Q: The target is a ubiquitin-like domain-containing protein from Micrococcales, possibly just one domain of it, and the binder is a nanobody.

Target: MPDRHIDISLEFNGQQLDLRVPTAVTLLRLSELIGTVLAQRGIRMPPRWRLRLKDKALALGDYDVIDDFPVGDGDVFQVVSAAD

Starting nanobody: EVQLVESGGGVVQPGRSLRLSCAASGFLLRDHVISWVRQAPGKGLEWIGDIIEGSLVYYNPSLKSLVTISRDDSTNTLYLQMNSLRAEDTAIYYCAKPAPNIPNSDDLWGKGTLVTVSS

Predicted starting complex, target first:
Amino acid sequence: MPDRHIDISLEFNGQQLDLRVPTAVTLLRLSELIGTVLAQRGIRMPPRWRLRLKDKALALGDYDVIDDFPVGDGDVFQVVSAAD
Amino acid sequence: EVQLVESGGGVVQPGRSLRLSCAASGFLLRDHVISWVRQAPGKGLEWIGDIIEGSLVYYNPSLKSLVTISRDDSTNTLYLQMNSLRAEDTAIYYCAKPAPNIPNSDDLWGKGTLVTVSS
Repeated sequence: MPDRHIDISLEFNGQQLDLRVPTAVTLLRLSELIGTVLAQRGIRMPPRWRLRLKDKALALGDYDVIDDFPVGDGDVFQVVSAAD
Repeated sequence: EVQLVESGGGVVQPGRSLRLSCAASGFLLRDHVISWVRQAPGKGLEWIGDIIEGSLVYYNPSLKSLVTISRDDSTNTLYLQMNSLRAEDTAIYYCAKPAPNIPNSDDLWGKGTLVTVSS
């Protein structure tokens, strides 16, 4: 199971960014990985941010593992302020 | 001793697929951001995508439908799968390891592998 990946879009500042992401990770770890790869391209996340699924009644916490939820190819994650 | 070596290039017909390899020695691919980049004849460098720990990939949006980047940690090899190739995909393809602490001064590039898409 360690190699399962999905193709998702990240919605951020009116842009959609195309990512292939691992699913055997927590939401928190996924957020860390996304921040790292985008920083390489000069894309800086807001100071305090988290991921939220768009248009799904599915709320993942930071320590939930993506593989345990019905999240798959074509899903969209939004970058939202953690203060919200 | 530390190097990246691309392979798998060649002449292919339009509409066909091709998989390029990038073998690393002297370091582990999984510990670094690694990029695929290409340069068409007479043009500048075009970034294809970056891969990092956990095989998370960030793709150039204009190329995402054509390419898949993956890594095999057991052989320390990076792959670029290209599908539905067109003449505009003719280029020298490179893998690169940017230096995270000293930008551009310690970047490691392979020699590149030529892909020619020709009828």

Where is the site?

A: It spans target strand residues, including H5 and Q16 to P22, and a helical stretch from R29 to R41. Numbering runs sequentially along each chain, not by an antibody scheme. All structures and outcomes here are predictions, with no measured affinities behind them. Each variant is built on the best design so far, the incumbent, and compared with it.

Q: What does I52→Q do in the nanobody's CDR2?

A: I52 rests against target L33, T36 and V37. The variant is far inferior by the score and has no reliable pose. Glutamine may fit poorly against this largely nonpolar helix face.

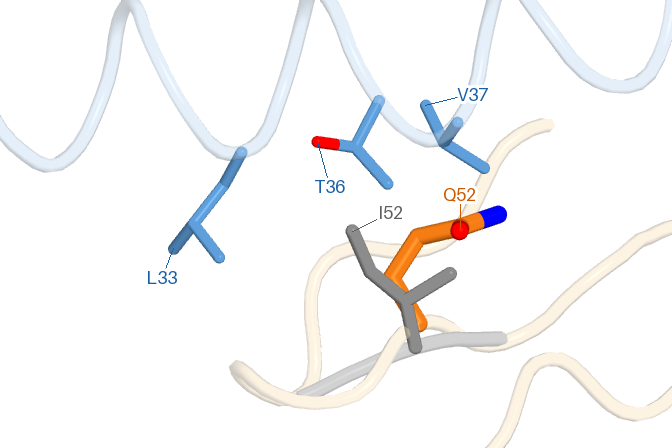
I52→Q is overlaid on the incumbent's pose by target L33, T36 and V37, with the old side chain gray, the new orange and target residues blue. These views use one predicted model apiece and draw its polar contacts as dashes; the description keeps to bonds found in a majority of the models.

Q: And D50→W + L56→W + V57→M?

A: In CDR2, D50 forms a salt bridge with target R41, L56 contacts target V21, P22, L33, I34 and V37, and V57 pairs backbones with target R20. Predicted binding weakens greatly, and no dependable pose emerges. Two tryptophans may overcrowd the interface.

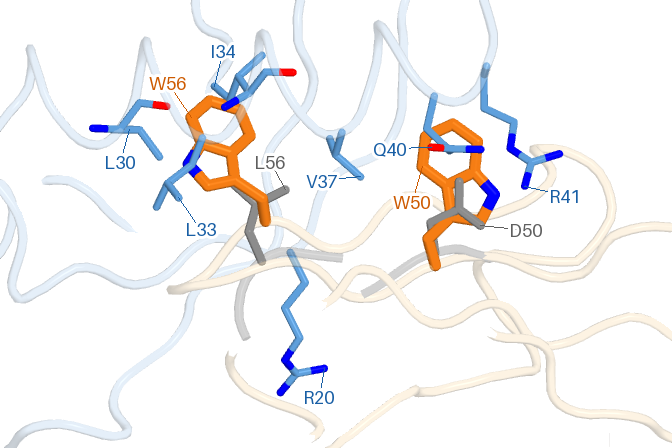
L56→W + D50→W are overlaid on the incumbent's pose near target L33, I34, V37 and R41.

Q: How about I52→L?

A: This replaces the same helix-facing isoleucine with its isomer. The score rates it far inferior, and its placement is uncertain. Since leucine is similarly hydrophobic, shape probably matters here.

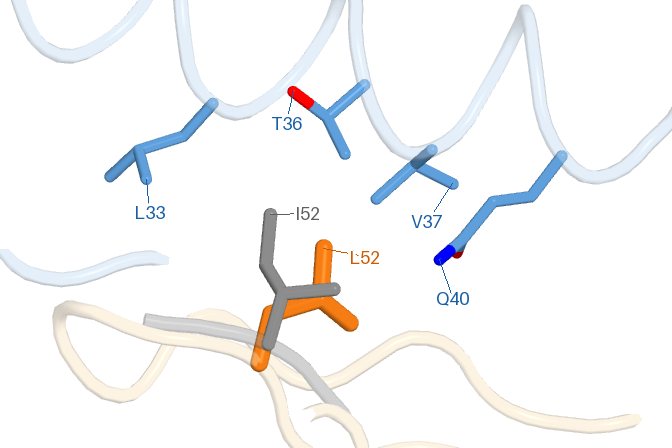
I52→L appears beside target L33, T36, V37 and Q40.

Q: What happens with D50→N + I52→V?

A: D50 pairs with target R41, while I52 lies on the helix. Binding is predicted to weaken sharply, with no trustworthy pose. Losing the negative charge is a plausible cause, though valine may contribute.

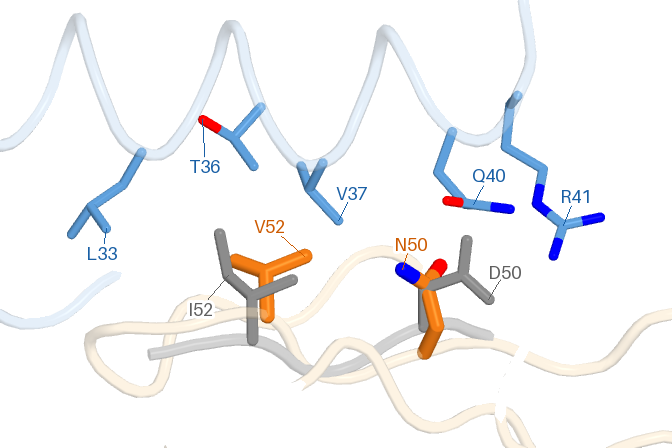
D50→N + I52→V are overlaid on the incumbent's pose by target L33, V37 and R41.

Q: And S35→Q + E53→W?

A: S35 in CDR1 hydrogen-bonds to target R41, and E53 in CDR2 forms a salt bridge with target R29. This variant is far inferior by the score and cannot be placed reliably. Larger side chains may disturb both arginine contacts.

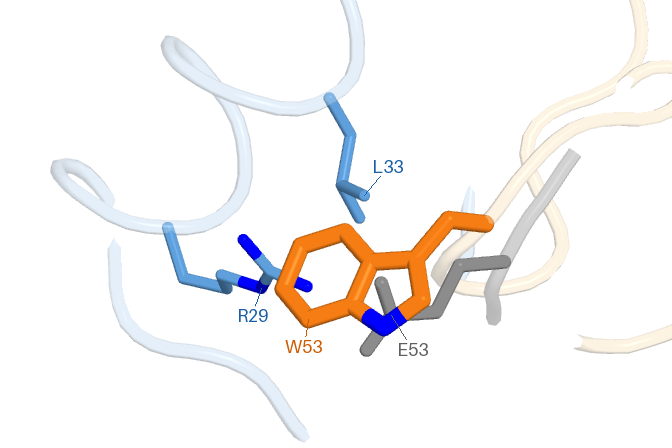
E53→W is overlaid on the incumbent's pose beside target R29 and L33.

Q: What about L56→Q + Y59→N?

A: L56 sits in the target's hydrophobic patch, and Y59 in CDR2 pairs backbones with target D18. The score is about level, so the incumbent stays. The modelled pose differs, however: Q56 hydrogen-bonds to target R48 and the A83 backbone, while N59 grazes target V80 and A83. The tie therefore says little about tolerance at the original site.

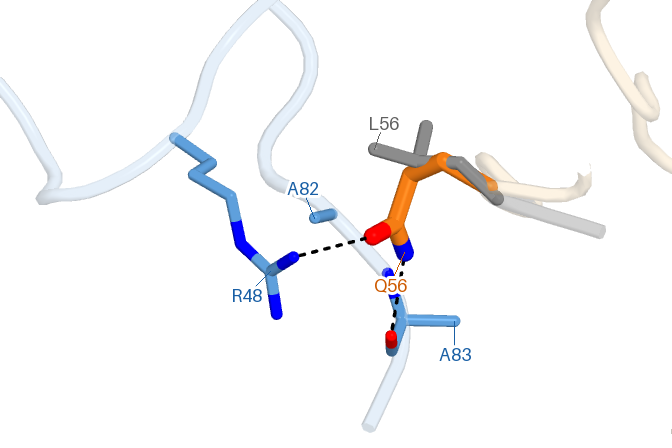
L56→Q appears by target R48, A82 and A83, with the old binder overlaid on the new pose.

Q: How does E53→F + S55→N fare?

A: E53 pairs with target R29, and its CDR2 neighbour S55 touches target H5. Predicted binding is much weaker, and the pose is unresolved. Phenylalanine cannot form the salt bridge, which may be part of the cost.

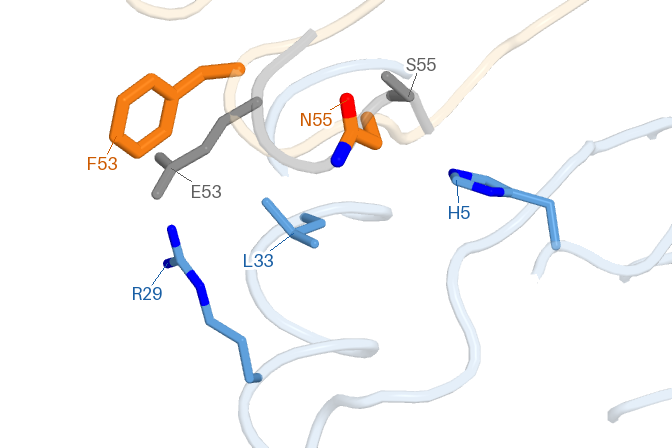
E53→F + S55→N are overlaid on the incumbent's pose near target H5, R29 and L33.

Q: What does D106→Y do?

A: D106, in CDR3, has no consistent target contact. The variant is far superior by the score and becomes the incumbent. Y106 hydrogen-bonds to target R41, and binder A99, N101 and I102 gain backbone hydrogen bonds to target Q40. Tyrosine's longer reach may help settle CDR3 against the helix end.

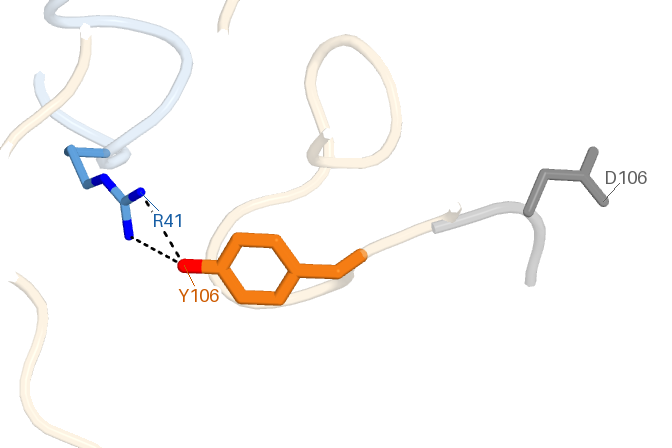
D106→Y appears by target R41, with the old binder overlaid on the new pose.

Q: With Y106 carried forward, what about Y59→H?

A: Y59 pairs backbones with target D18. Predicted binding is essentially unchanged, and the edit is not kept. H59 makes no lasting contact and the binder's S35 and A99 hydrogen bonds lapse, but binder N104 pairs backbones with target Q40 and binder P103 meets target G42. Gains and losses may cancel.

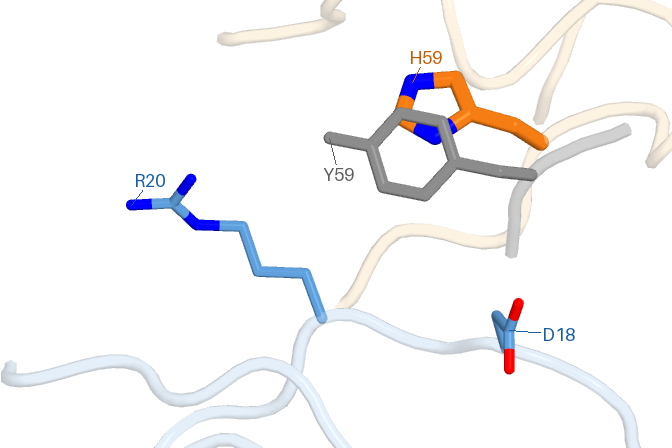
Y59→H is shown with target D18 and R20.

Q: And E53→Q + V57→Y + Y58→R?

A: E53 pairs with target R29 and V57 with target R20, while Y58 in CDR2 lies against target L17, L19, V37, L38, R41 and I43. By the score, the result is far inferior. The pose shifts: Q53 hydrogen-bonds to R29 and Y57 keeps the backbone pairing, but R58 approaches R41, which loses binder S35, W47 and D50. Repulsion between the arginines is a likely contributor.

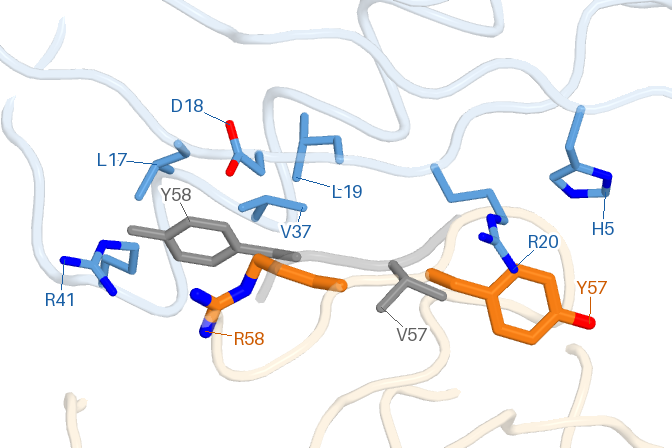
Y58→R + V57→Y are shown with target H5, L19, R20 and R41.

Q: What comes of I52→V + L56→I?

A: Both original residues touch target L33 and V37, and L56 also reaches target V21 and P22. The pair is predicted to weaken binding greatly, leaving no credible pose. Both replacements are hydrophobic, so altered shape may be responsible.

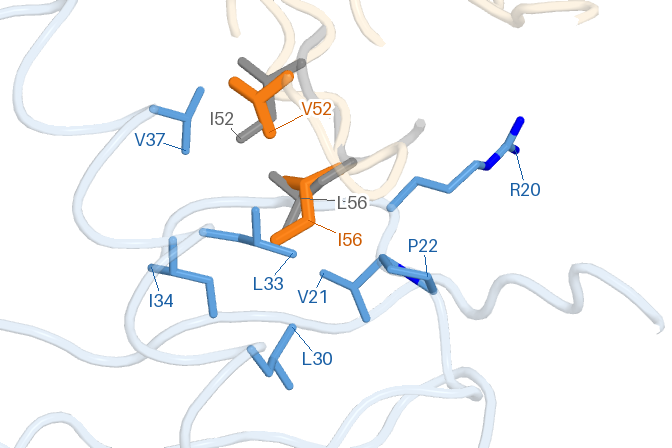
L56→I + I52→V appear among target V21, P22, L33 and V37.

Q: How about V33→I + E53→S + Y58→H?

A: V33 in CDR1 brushes target Q40, E53 pairs with target R29, and Y58 covers the patch around target L19. The variant is inferior by the score. I33 contacts target T36 and Q40, S53 hydrogen-bonds to R29, and H58 misses target L17 and I43. Losing the salt bridge and some nonpolar contact may outweigh the gains.

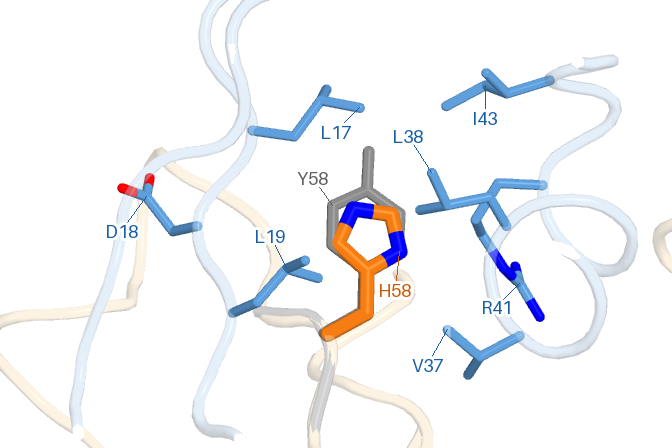
Y58→H appears among target L17, L19, L38, R41 and I43.

Q: And E53→Y alone?

A: E53 bridges to target R29 and touches target L33. Predicted binding falls steeply. Y53 still lies against both but carries no charge, suggesting that contact alone cannot replace the salt bridge.

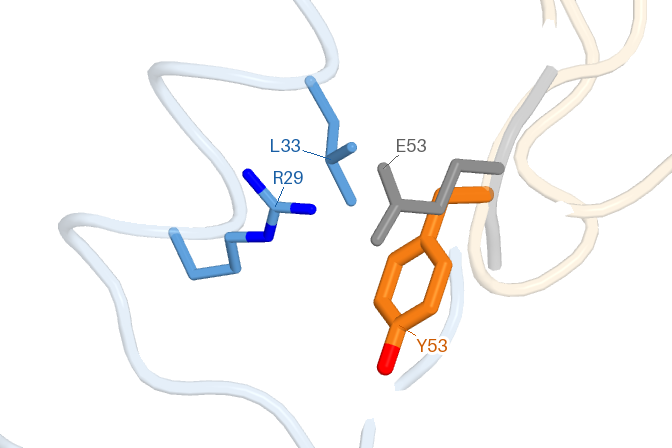
E53→Y is shown with target R29 and L33.

Q: What about D50→W + I52→V + V57→Q?

A: The original residues meet target R41, the helix face and R20, respectively. The score marks this variant as far inferior. W50 rests on target V37, Q40 and R41, V52 touches only target T36, and Q57 keeps the backbone pairing. The salt bridges to target R41 and R29 both disappear, which probably contributes.

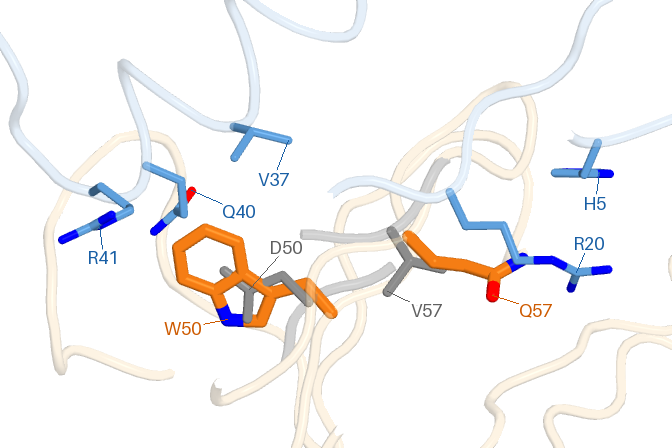
V57→Q + D50→W are shown with target R20, V37, Q40 and R41.

Q: What does D50→Q do by itself?

A: D50 supplies the countercharge to target R41. Binding is predicted to weaken greatly, and no pose is convincing. As with asparagine and tryptophan, the charge is gone, which suggests this position needs its acid.

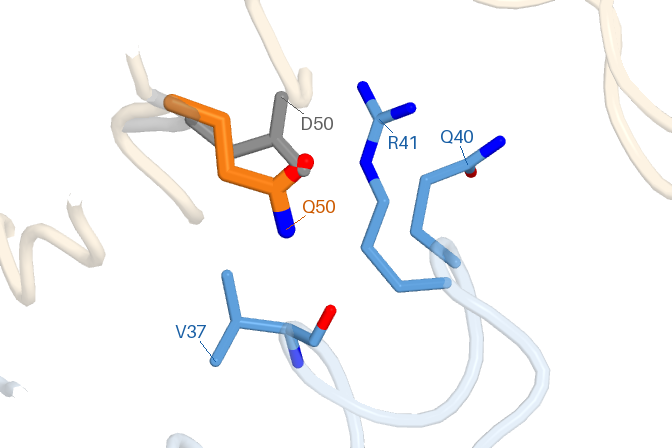
D50→Q is overlaid on the incumbent's pose by target V37, Q40 and R41.

Q: And I52→G + Y58→L?

A: I52 lies on target L33, T36 and V37, and Y58 on the patch around target L19. The variant is superior by the score and becomes the incumbent. G52 only skims V37, while L58 contacts target L19, L38 and R41. Binder L56 gains target I34, although several CDR3 hydrogen bonds to target Q40 vanish. Smaller residues may let CDR2 seat better, but neither edit can be credited alone.

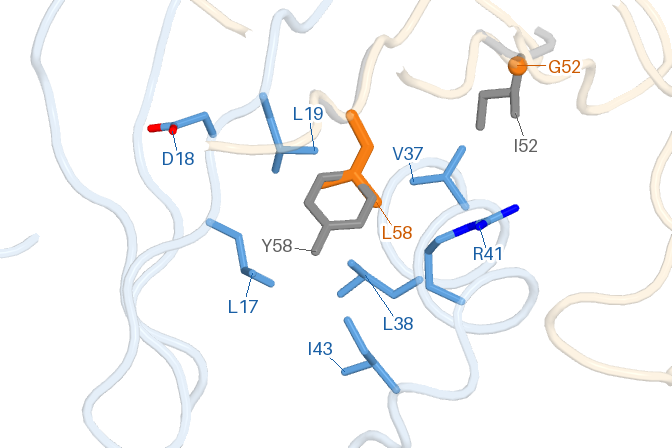
Y58→L + I52→G appear near target L19, V37, L38 and R41.

Q: How does G54→L + S55→G + P98→L fare?

A: In CDR2, G54 and S55 make backbone hydrogen bonds to target H5, while P98 in CDR3 touches target Q40. The edits are predicted to strengthen binding and are kept. L54 retains its bond and adds contact with target P22 and L33, whereas G55 just grazes target H5 and R20. L98 lies against target Q40 and R41, and both it and binder A99 make backbone hydrogen bonds to Q40. Added nonpolar contact and release from proline's backbone constraint may both help.

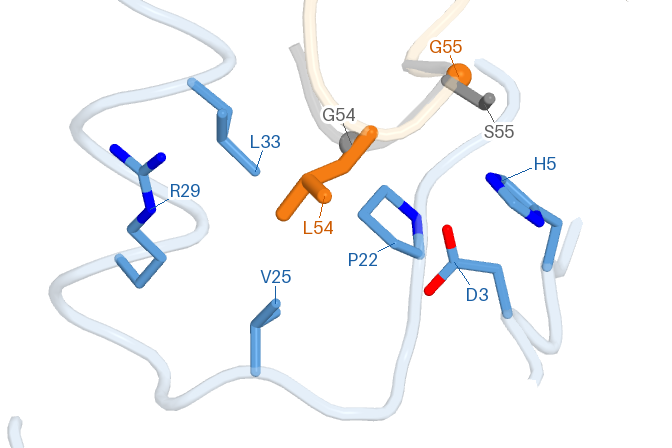
G54→L + S55→G are shown with target H5, P22 and L33.

Q: Which design is best overall?

A: The one carrying I52→G + G54→L + S55→G + Y58→L + P98→L + D106→Y. It is far superior to the start by the score, and its interface is predicted with confidence.

Its sequence: EVQLVESGGGVVQPGRSLRLSCAASGFLLRDHVISWVRQAPGKGLEWIGDIGELGLVLYNPSLKSLVTISRDDSTNTLYLQMNSLRAEDTAIYYCAKLAPNIPNSYDLWGKGTLVTVSS

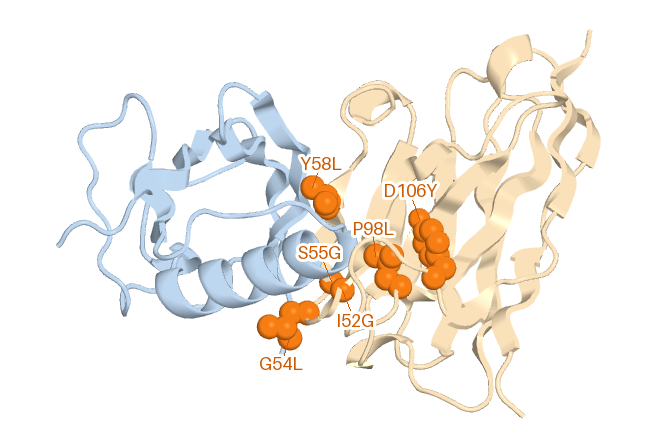
The whole complex shows the target in pale blue, the binder in pale orange and side chains that differ from the start as orange spheres.

Q: What does this target want from a binder?

A: The predictions favor acids at binder positions 50 and 53, facing target R41 and R29. Binder S35, W47 and Y106 also surround R41, and that tyrosine is the only gain traced to a single edit. Leucines at binder 54, 56 and 58 cover the nonpolar surface between strand and helix. Backbone hydrogen bonds join binder V57 and Y59 to target R20 and D18, and binder L98, A99 and N104 to target Q40. The new leucines and the glycines at 52 and 55 are supported only in combination.

The predictions disfavor removing either acid or placing glutamine or leucine at binder 52. More tentatively, since these come with other edits, they disfavor tryptophan or isoleucine at 56 and a positive charge at 58, beside target R41.